Scientist: The target is a peptidase inhibitor family I36 protein from an unclassified Streptomyces: MSGCGPGAPTSDDYECSDEYVCLYGGHAGRGATFSTHDAVSGLRAVGFDDRARSAFNSTSEDRCLYQNENFGGEWRLVEPGETGDLTGESDRAVSSLRPEPEGGR

The starting binder is a nanobody: QVQLQESGGGLVQAGGSLRVSCAASGRGSSSYNIAWFRQAPGKEREFLAAMFYNGGMLYGDSVRGRFTISRDYAKNSVDLQLDGLRPEDTAVYYCAAFKATPYVEDPRYYDYWGQGTQVTVSS

Modelled complex:
């Protein structure tokens, strides 16, 4: 099959305030949206634990999204300006997030 | 105890805009998160958006891109800007306060509620 397929994922809905990290409950920036500019050690407290399916980092710093609360477990980096689906083990699995700590991770 | 008072409702033409405000008062009110809901006649109360005490925000899918939640520090209020209004947005708009919830869209987890403000959108 050719590369440009029907239902192309170029139809994005990413909206995120400047200097915020946005987590979306659907793919491609769709769905309920949680945004924050600070670290969040527990998404359960704000009702968004294990709900994120895509993200947009509209901050100037790398952001780490973690599978466990308190910045634990497996994690994924989202670079400044990056948008995209959270795939594989990161999909609907984020429980905390923060700016990338010194030394990486 | 926290007390919530909505204002800014009214009658507006389709395509128009309104700003509703939620003033919170009482001991400890600044440590509560504030959310907006609405309830149209014959329907269940619907979550719209939340402003967390630390500045985080959450938007429900149905109102993304049209409604904007913000905190007005001068008025000590949490406001919801309603843009692109349609007759289907006619409802009583409520603000509500909570400390923590496993599911922000569920009105059963909210500790305090305002009396509501009517928004009516005419065609």
């Amino acid at each position: 099959m050719s590369g440009c397929g029907p239902g192309a994922p170029t139809s994005d809905d990413y909206e995120c305030s400047d200097e915020y990290v946005c987590l979306y409950g659907g793919h491609a920036g769709r769905g309920a949206t949680f945004s924050t500019h600070d670290a969040v050690s527990g998404l359960r407290a704000v009702g968004f634990d294990d709900r994120a399916r895509s993200a947009f980092n509209s901050t100037s710093e790398d952001r780490c999204l973690y599978q466990n609360e308190n910045f634990g477990g497996e994690w994924r980096l989202v670079e400044p300006g990056e948008t995209g689906d959270l795939t594989g083990e990161s999909d609907r699995a984020v429980s905390s997030l923060r700016p990338e700590p010194e030394g990486g991770r | 105890q926290v007390q919530l008072q909505e204002s800014g409702g009214g009658l507006v033409q389709a395509g128009g805009s309104l700003r509703v405000s939620c003033a919170a008062s009482g001991r400890g009110s600044s440590s509560y998160n504030i959310a907006w809901f609405r309830q149209a006649p014959g329907k269940e109360r619907e979550f719209l958006a939340a402003m967390f005490y630390n500045g985080g925000m959450l938007y429900g899918d149905s109102v993304r891109g049209r409604f904007t939640i913000s905190r007005d520090y001068a008025k000590n209020s949490v406001d919801l800007q309603l843009d692109g209004l349609r007759p289907e947005d006619t409802a009583v708009y409520y603000c509500a306060a909570f400390k923590a919830t496993p599911y922000v869209e569920d009105p059963r987890y909210y500790d305090y509620w305002g009396q509501g403000t009517q928004v009516t959108v005419s065609s």

Where do they meet?

Colleague: The nanobody's CDR2 pairs backbone to backbone with the target strand spanning Thr33 to Thr36, while framework residues Asp61 and Arg64 reach the target loop around Gly31. CDR3 meets the target's Arg44 to Val46 helix and nearby Arg51. Numbering is sequential along each chain, not an antibody scheme. Every structure and outcome here is computed, and none is measured.

Scientist: What does the first trial, Y59Q/E105P, do?

Colleague: Tyr59 makes a backbone hydrogen bond with target Thr33, and Glu105 a salt bridge with target Arg51. Predicted binding is essentially unchanged, so the starting design remains the running best. Gln59 keeps the backbone bond, but the salt bridge goes, as does the bond from binder Thr101 to target Gly47. The salt bridge may therefore contribute little.

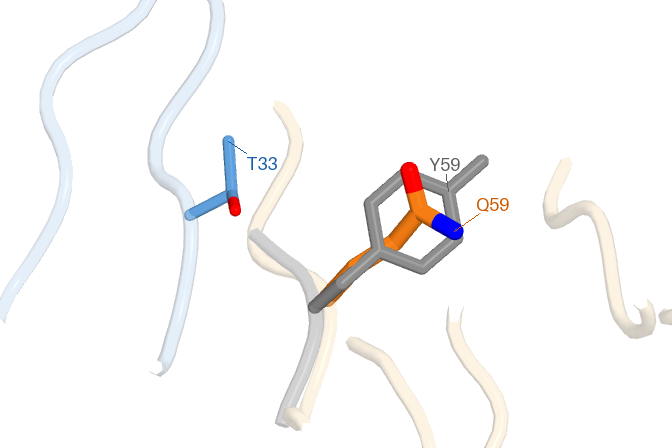
Y59Q beside target Thr33, with the old side chain gray, the new one orange and target residues blue. Dashes in these pictures mark polar contacts in a single prediction; the description keeps to bonds found in a majority of the models.

Scientist: What about T101N?

Colleague: Thr101 bonds through its backbone to target Ala45 and Gly47. Predicted binding is greatly improved, making this the running best. Asn101 only grazes the target from Arg44 to Gly47, although other predictions of this design show its backbone bonded to Ala45. Binder Val104 now rests against target Val46. The loop may sit more favorably, but these contacts hardly explain so large a gain.

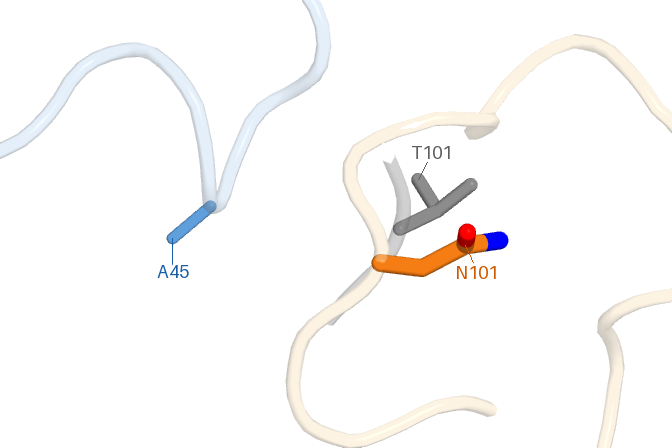
T101N beside target Ala45.

Scientist: And G56N/Y59A on top of that?

Colleague: Gly56 brushes target Phe34, Ser35 and Thr36, while Tyr59 pairs with Thr33. Predicted binding is improved, and both mutations carry forward. Asn56 lies against Phe34 and Thr36 and hydrogen-bonds to the latter; Ala59 keeps the backbone pairing. Binder Gly55 and Met57 gain contacts with target Tyr20 and Ser35, respectively, while binder Phe52 leaves Phe34. Filling the space beside the strand plausibly helps, though neither mutation is tested alone.

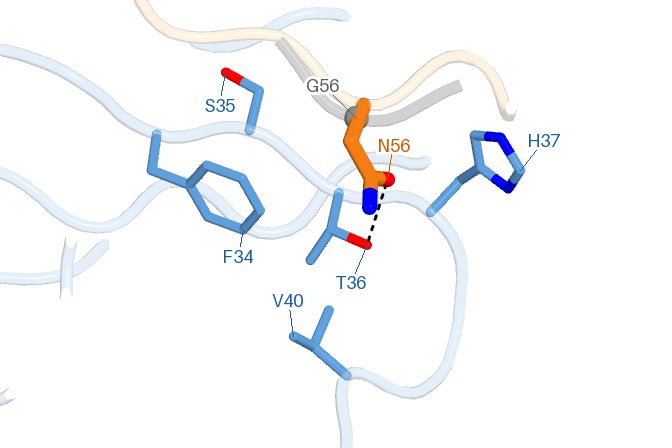
G56N with target Phe34, Ser35 and Thr36.

Scientist: How does P102F fare?

Colleague: Pro102 rests against target Arg44. The mutation reduces predicted binding. Phe102 touches both Arg44 and Ala45, but binder Ala100 and Asn101 lose their contacts with Ala45. Proline's ring restricts the backbone, so it may hold CDR3 in a shape that suits the helix.

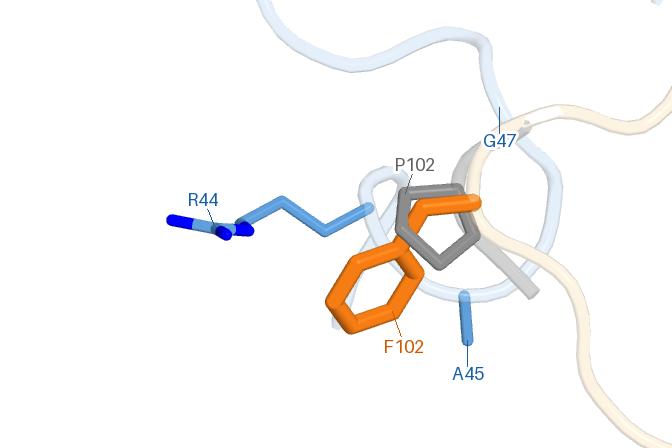
P102F with target Arg44, Ala45 and Gly47.

Scientist: What happens with M57W/V104Y?

Colleague: Met57 lies against target Tyr20 and Ser35, pairing with the latter's backbone, and Val104 touches target Val46. Here predicted binding is reduced. Trp57 keeps methionine's contacts, while Tyr104 trades Val46 for target Gly47 and Arg51, hydrogen-bonding to the arginine. Losing the nonpolar valine pairing could be the cost, but either bulky ring might be responsible.

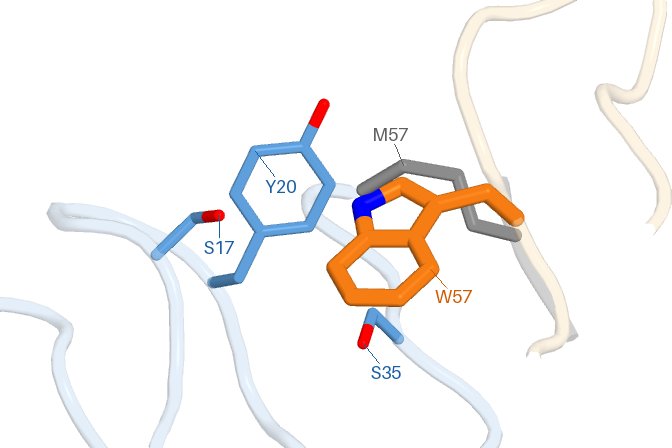
M57W with target Ser17, Tyr20 and Ser35.

Scientist: And L58S?

Colleague: Leu58 nestles against target Phe34 and Phe48. Predicted binding is sharply reduced. Ser58 only skims target Thr33, Phe34 and Val46. Binder Asp61 and Arg64 lose hydrogen bonds to target Gly31 and Thr33, and binder Ala100 leaves target Ala45. Serine is probably too small and polar to cover the aromatic patch.

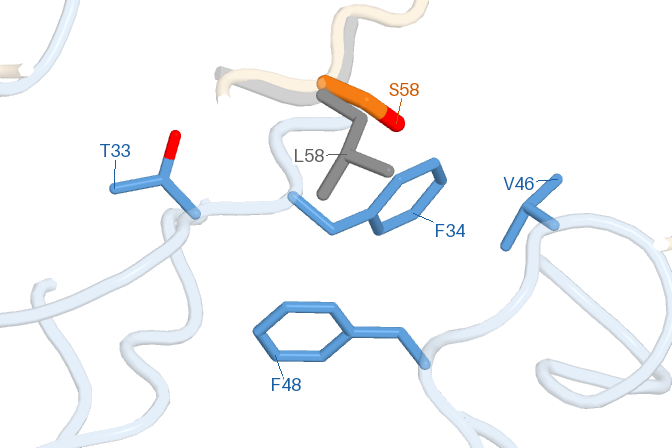
L58S with target Thr33, Phe34, Val46 and Phe48.

Scientist: What does N54A/N56V do?

Colleague: Asn54 bonds through its backbone to target His37, and Asn56 engages target Phe34 and Thr36. The pair greatly reduces predicted binding. Ala54 just brushes target Asp38, and Val56 keeps Phe34 but loses Thr36. Binder Gly55 switches its bonding from target Tyr20 to Thr36 and His37. Valine's branched, nonpolar side chain may fit poorly beside the threonine hydroxyl, though the two mutations' effects are not separated.

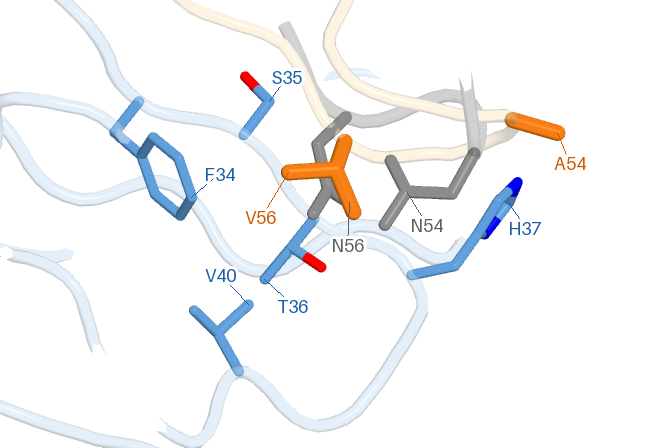
N54A/N56V with target Phe34, Thr36 and His37.

Scientist: And N56S by itself?

Colleague: Asn56 touches target Phe34 and hydrogen-bonds to Thr36. With serine, predicted binding is about the same, so asparagine stays. Ser56 reproduces those contacts; binder Phe52 regains Phe34, and binder Asp61 loses its bond to target Gly31. A small hydrogen-bonding side chain seems sufficient here.

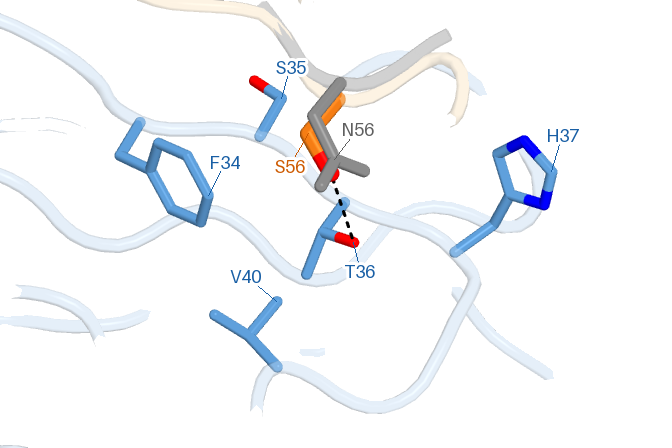
N56S with target Phe34, Ser35 and Thr36.

Scientist: How about P102S/V104L?

Colleague: Pro102 and Val104 sit on the target helix, at Arg44 and Val46. Predicted binding is reduced. Ser102 hydrogen-bonds to the Arg44 backbone, but Leu104 makes only glancing contact with Val46, and binder Ala100 comes off target Ala45. The new bond may not repay a more flexible loop and looser fit.

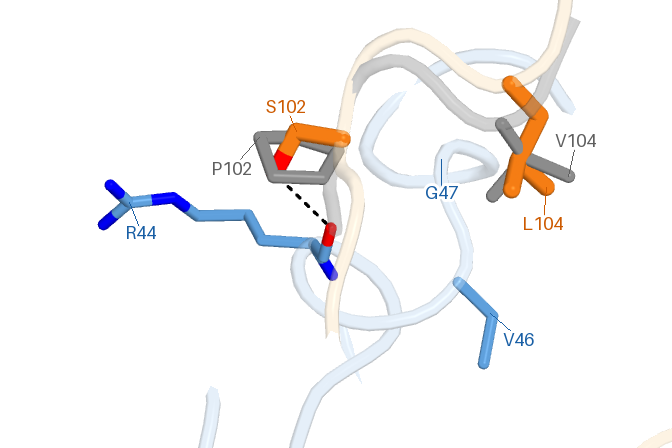
P102S/V104L with target Arg44, Val46 and Gly47.

Scientist: What does P102L give?

Colleague: It again replaces the proline against target Arg44, and the result is reduced predicted binding. Leu102 keeps that contact, yet binder Ala100 and Asn101 both let go of target Ala45, as with phenylalanine. That suggests proline offers backbone shape beyond its nonpolar surface.

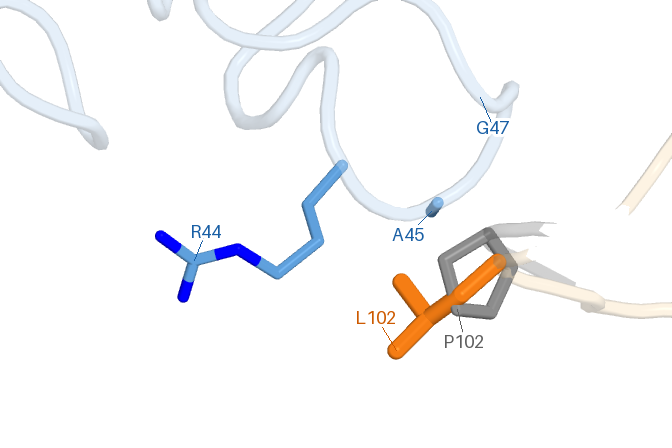
P102L with target Arg44, Ala45 and Gly47.

Scientist: And L58R?

Colleague: Leu58 covers target Phe34 and Phe48. Predicted binding is greatly reduced. Arg58 still touches both rings and adds hydrogen bonds to the target backbone at Thr33, Val46 and Gly47, but its charge sits near target Arg51. Binder Asp61 and Arg64 also lose bonds to target Gly31 and Thr33. Repulsion and the cost of burying a charge probably outweigh the additions.

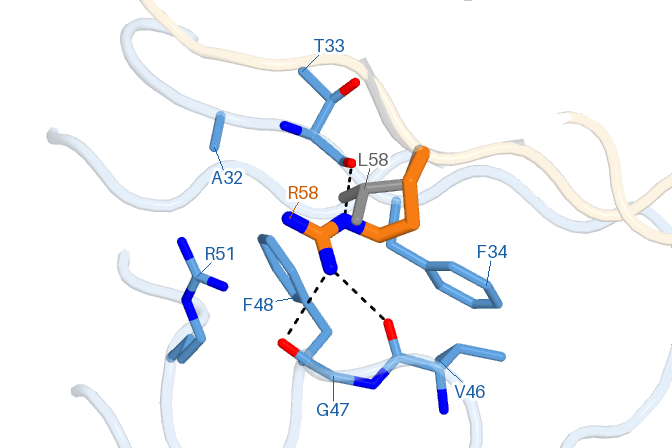
L58R with target Phe34, Phe48 and Arg51.

Scientist: What comes of L58T/V104I?

Colleague: Leu58 meets the two target phenylalanines, and Val104 meets target Val46. There is a large reduction in predicted binding. Thr58 touches target Phe34 and bonds to the Thr33 backbone but misses Phe48, while Ile104 scarcely reaches Val46. Binder Arg64 loses its bond to Thr33. As with serine, a short polar residue probably leaves the aromatic patch poorly covered, though Ile104 may contribute.

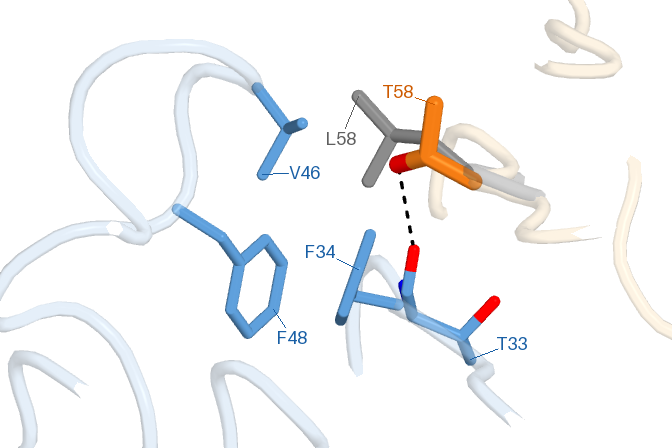
L58T with target Thr33, Phe34, Val46 and Phe48.

Scientist: How does F52A/N54A fare?

Colleague: Phe52 leans on target Val46, and the Asn54 backbone bonds to target His37. Predicted binding is roughly unchanged, and the running best stands. Both alanines merely graze those partners. Binder Val104 gains contact with target Gly47, while binder Gly55 and Asn56 loosen at target Tyr20 and Thr36. Neither replaced side chain seems essential, which points to Val56 as the likelier problem in N54A/N56V.

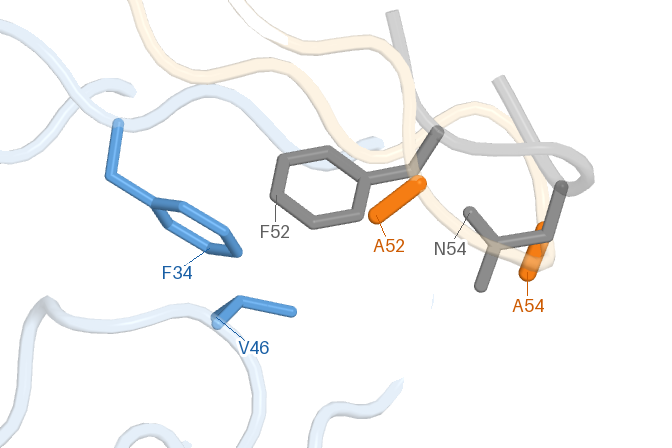
F52A/N54A with target Phe34 and Val46.

Scientist: What about L58I/V104I?

Colleague: Leu58 spans target Phe34 and Phe48, with Val104 against target Val46. This pair reduces predicted binding. Ile58 keeps only Phe34, and Ile104 touches the target lightly. Binder Asn101 gains a backbone bond to target Gly47, while binder Gly55 loses its bond to target Tyr20. The loss is smaller than with L58T/V104I, suggesting that nonpolar character helps at 58, while leucine's shape may be needed to reach Phe48.

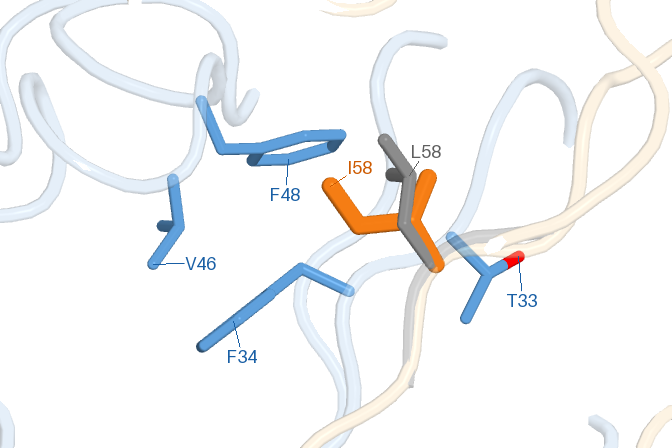
L58I with target Thr33, Phe34, Val46 and Phe48.

Scientist: And G55A/Y110K?

Colleague: The Gly55 backbone hydrogen-bonds to target Tyr20, and Tyr110 has no lasting contact with the target. Predicted binding is improved, and both mutations join the running best. Ala55 keeps the bond, Lys110 also finds no consistent partner, and binder Asp61 loses its bond to target Gly31. The contacts do not explain the gain. Alanine might stiffen CDR2, or lysine's charge might act at a distance.

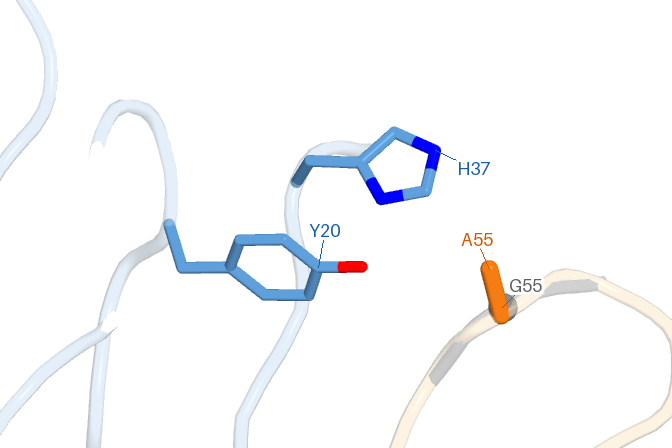
G55A with target Tyr20 and His37.

Scientist: What does N56I/N101W do?

Colleague: Asn56 engages target Phe34 and Thr36, and Asn101 pairs with the backbone of target Ala45. Predicted binding is strongly reduced. The nanobody shifts on the target: Ile56 bonds to the backbone of target Ser35, while binder Met57 loses that pairing and its contact with target Tyr20. Trp101 lies against target Arg44 and Ala45 without the backbone bond. Either nonpolar replacement could be disturbing the alignment.

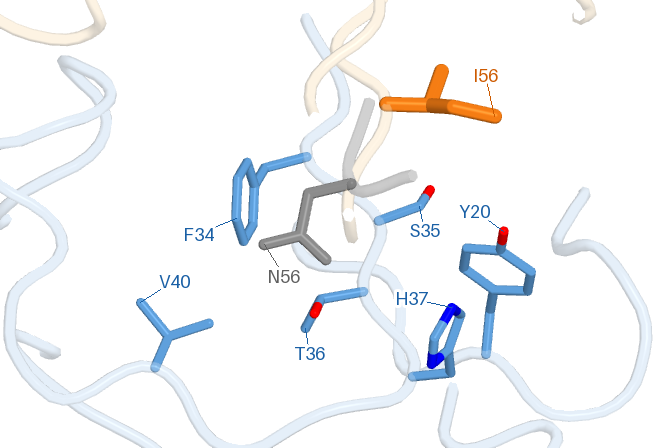
N56I with target Tyr20, Phe34, Ser35 and Thr36.

Scientist: And N101V alone?

Colleague: Asn101 has that backbone bond to target Ala45. Valine leaves predicted binding greatly reduced. It only skims target Arg44 and Ala45, and binder Pro102 comes away from Arg44. Valine and the original threonine both branch next to the backbone, which may disfavor a turn that asparagine adopts readily. Tryptophan lacks that branch but may be too bulky.

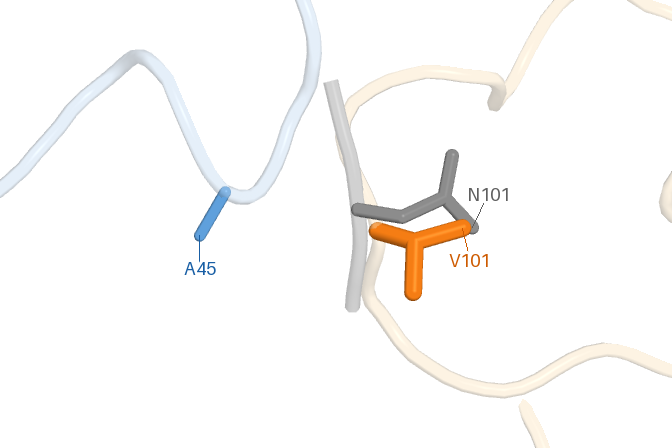
N101V beside target Ala45.

Scientist: How about N54S/P102Y?

Colleague: Asn54 now just brushes target His37, and Pro102 rests on target Arg44. Predicted binding is reduced. Ser54 and Tyr102 keep similar contacts, and binder Arg64 gains a bond to the backbone of target Gly31, so the contacts offer no explanation. Losing proline's constraint is the likely cause, consistent with its other replacements.

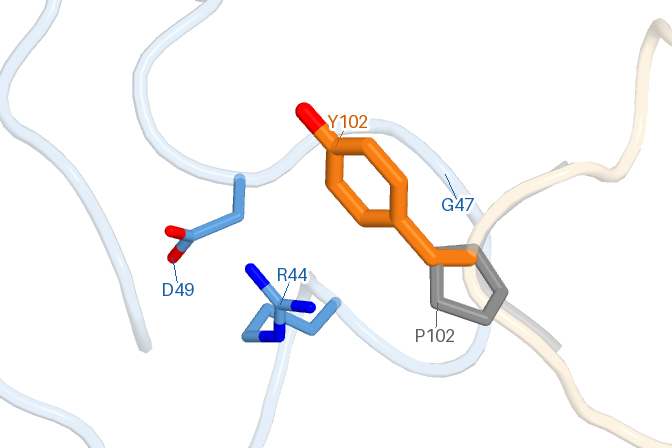
P102Y with target Arg44, Gly47 and Asp49.

Scientist: Which design is best overall?

Colleague: The one carrying G55A/G56N/Y59A/T101N/Y110K, with a confidently modelled interface and predicted binding greatly improved over the start: QVQLQESGGGLVQAGGSLRVSCAASGRGSSSYNIAWFRQAPGKEREFLAAMFYNANMLAGDSVRGRFTISRDYAKNSVDLQLDGLRPEDTAVYYCAAFKANPYVEDPRYKDYWGQGTQVTVSS

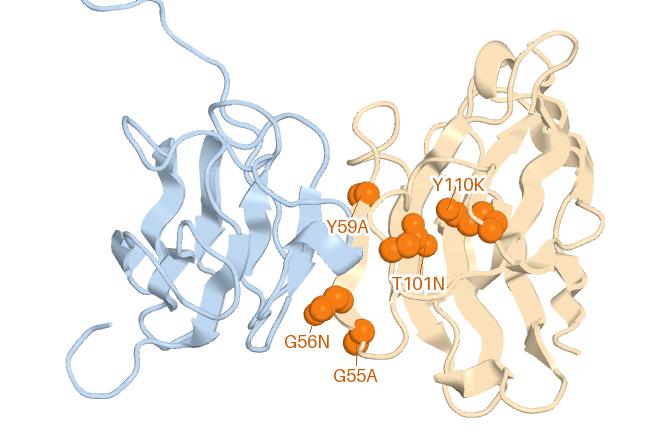
The final complex, with the target pale blue, the binder pale orange and side chains that differ from the start as orange spheres.

Scientist: So what does this target want from a binder?

Colleague: The predictions favor a CDR2 that pairs with the target strand through the backbones of residues 57 and 59, where alanine suffices at 59. They favor leucine at 58 to cover target Phe34 and Phe48, and asparagine or serine at 56 to hydrogen-bond with target Thr36. In CDR3, they favor Asn101 and Pro102 against the target helix, probably for loop shape. Val104 appears to suit target Val46, although it never changes alone, and Ala55 and Lys110 are supported only as a pair. Binder positions 52, 54 and 105 look more tolerant.

They disfavor polar or positively charged residues at 58, threonine or valine at 101, and each tested replacement of Pro102. Paired mutations also caution against branched nonpolar residues at 56 and larger side chains at 104, even where a replacement adds a hydrogen bond.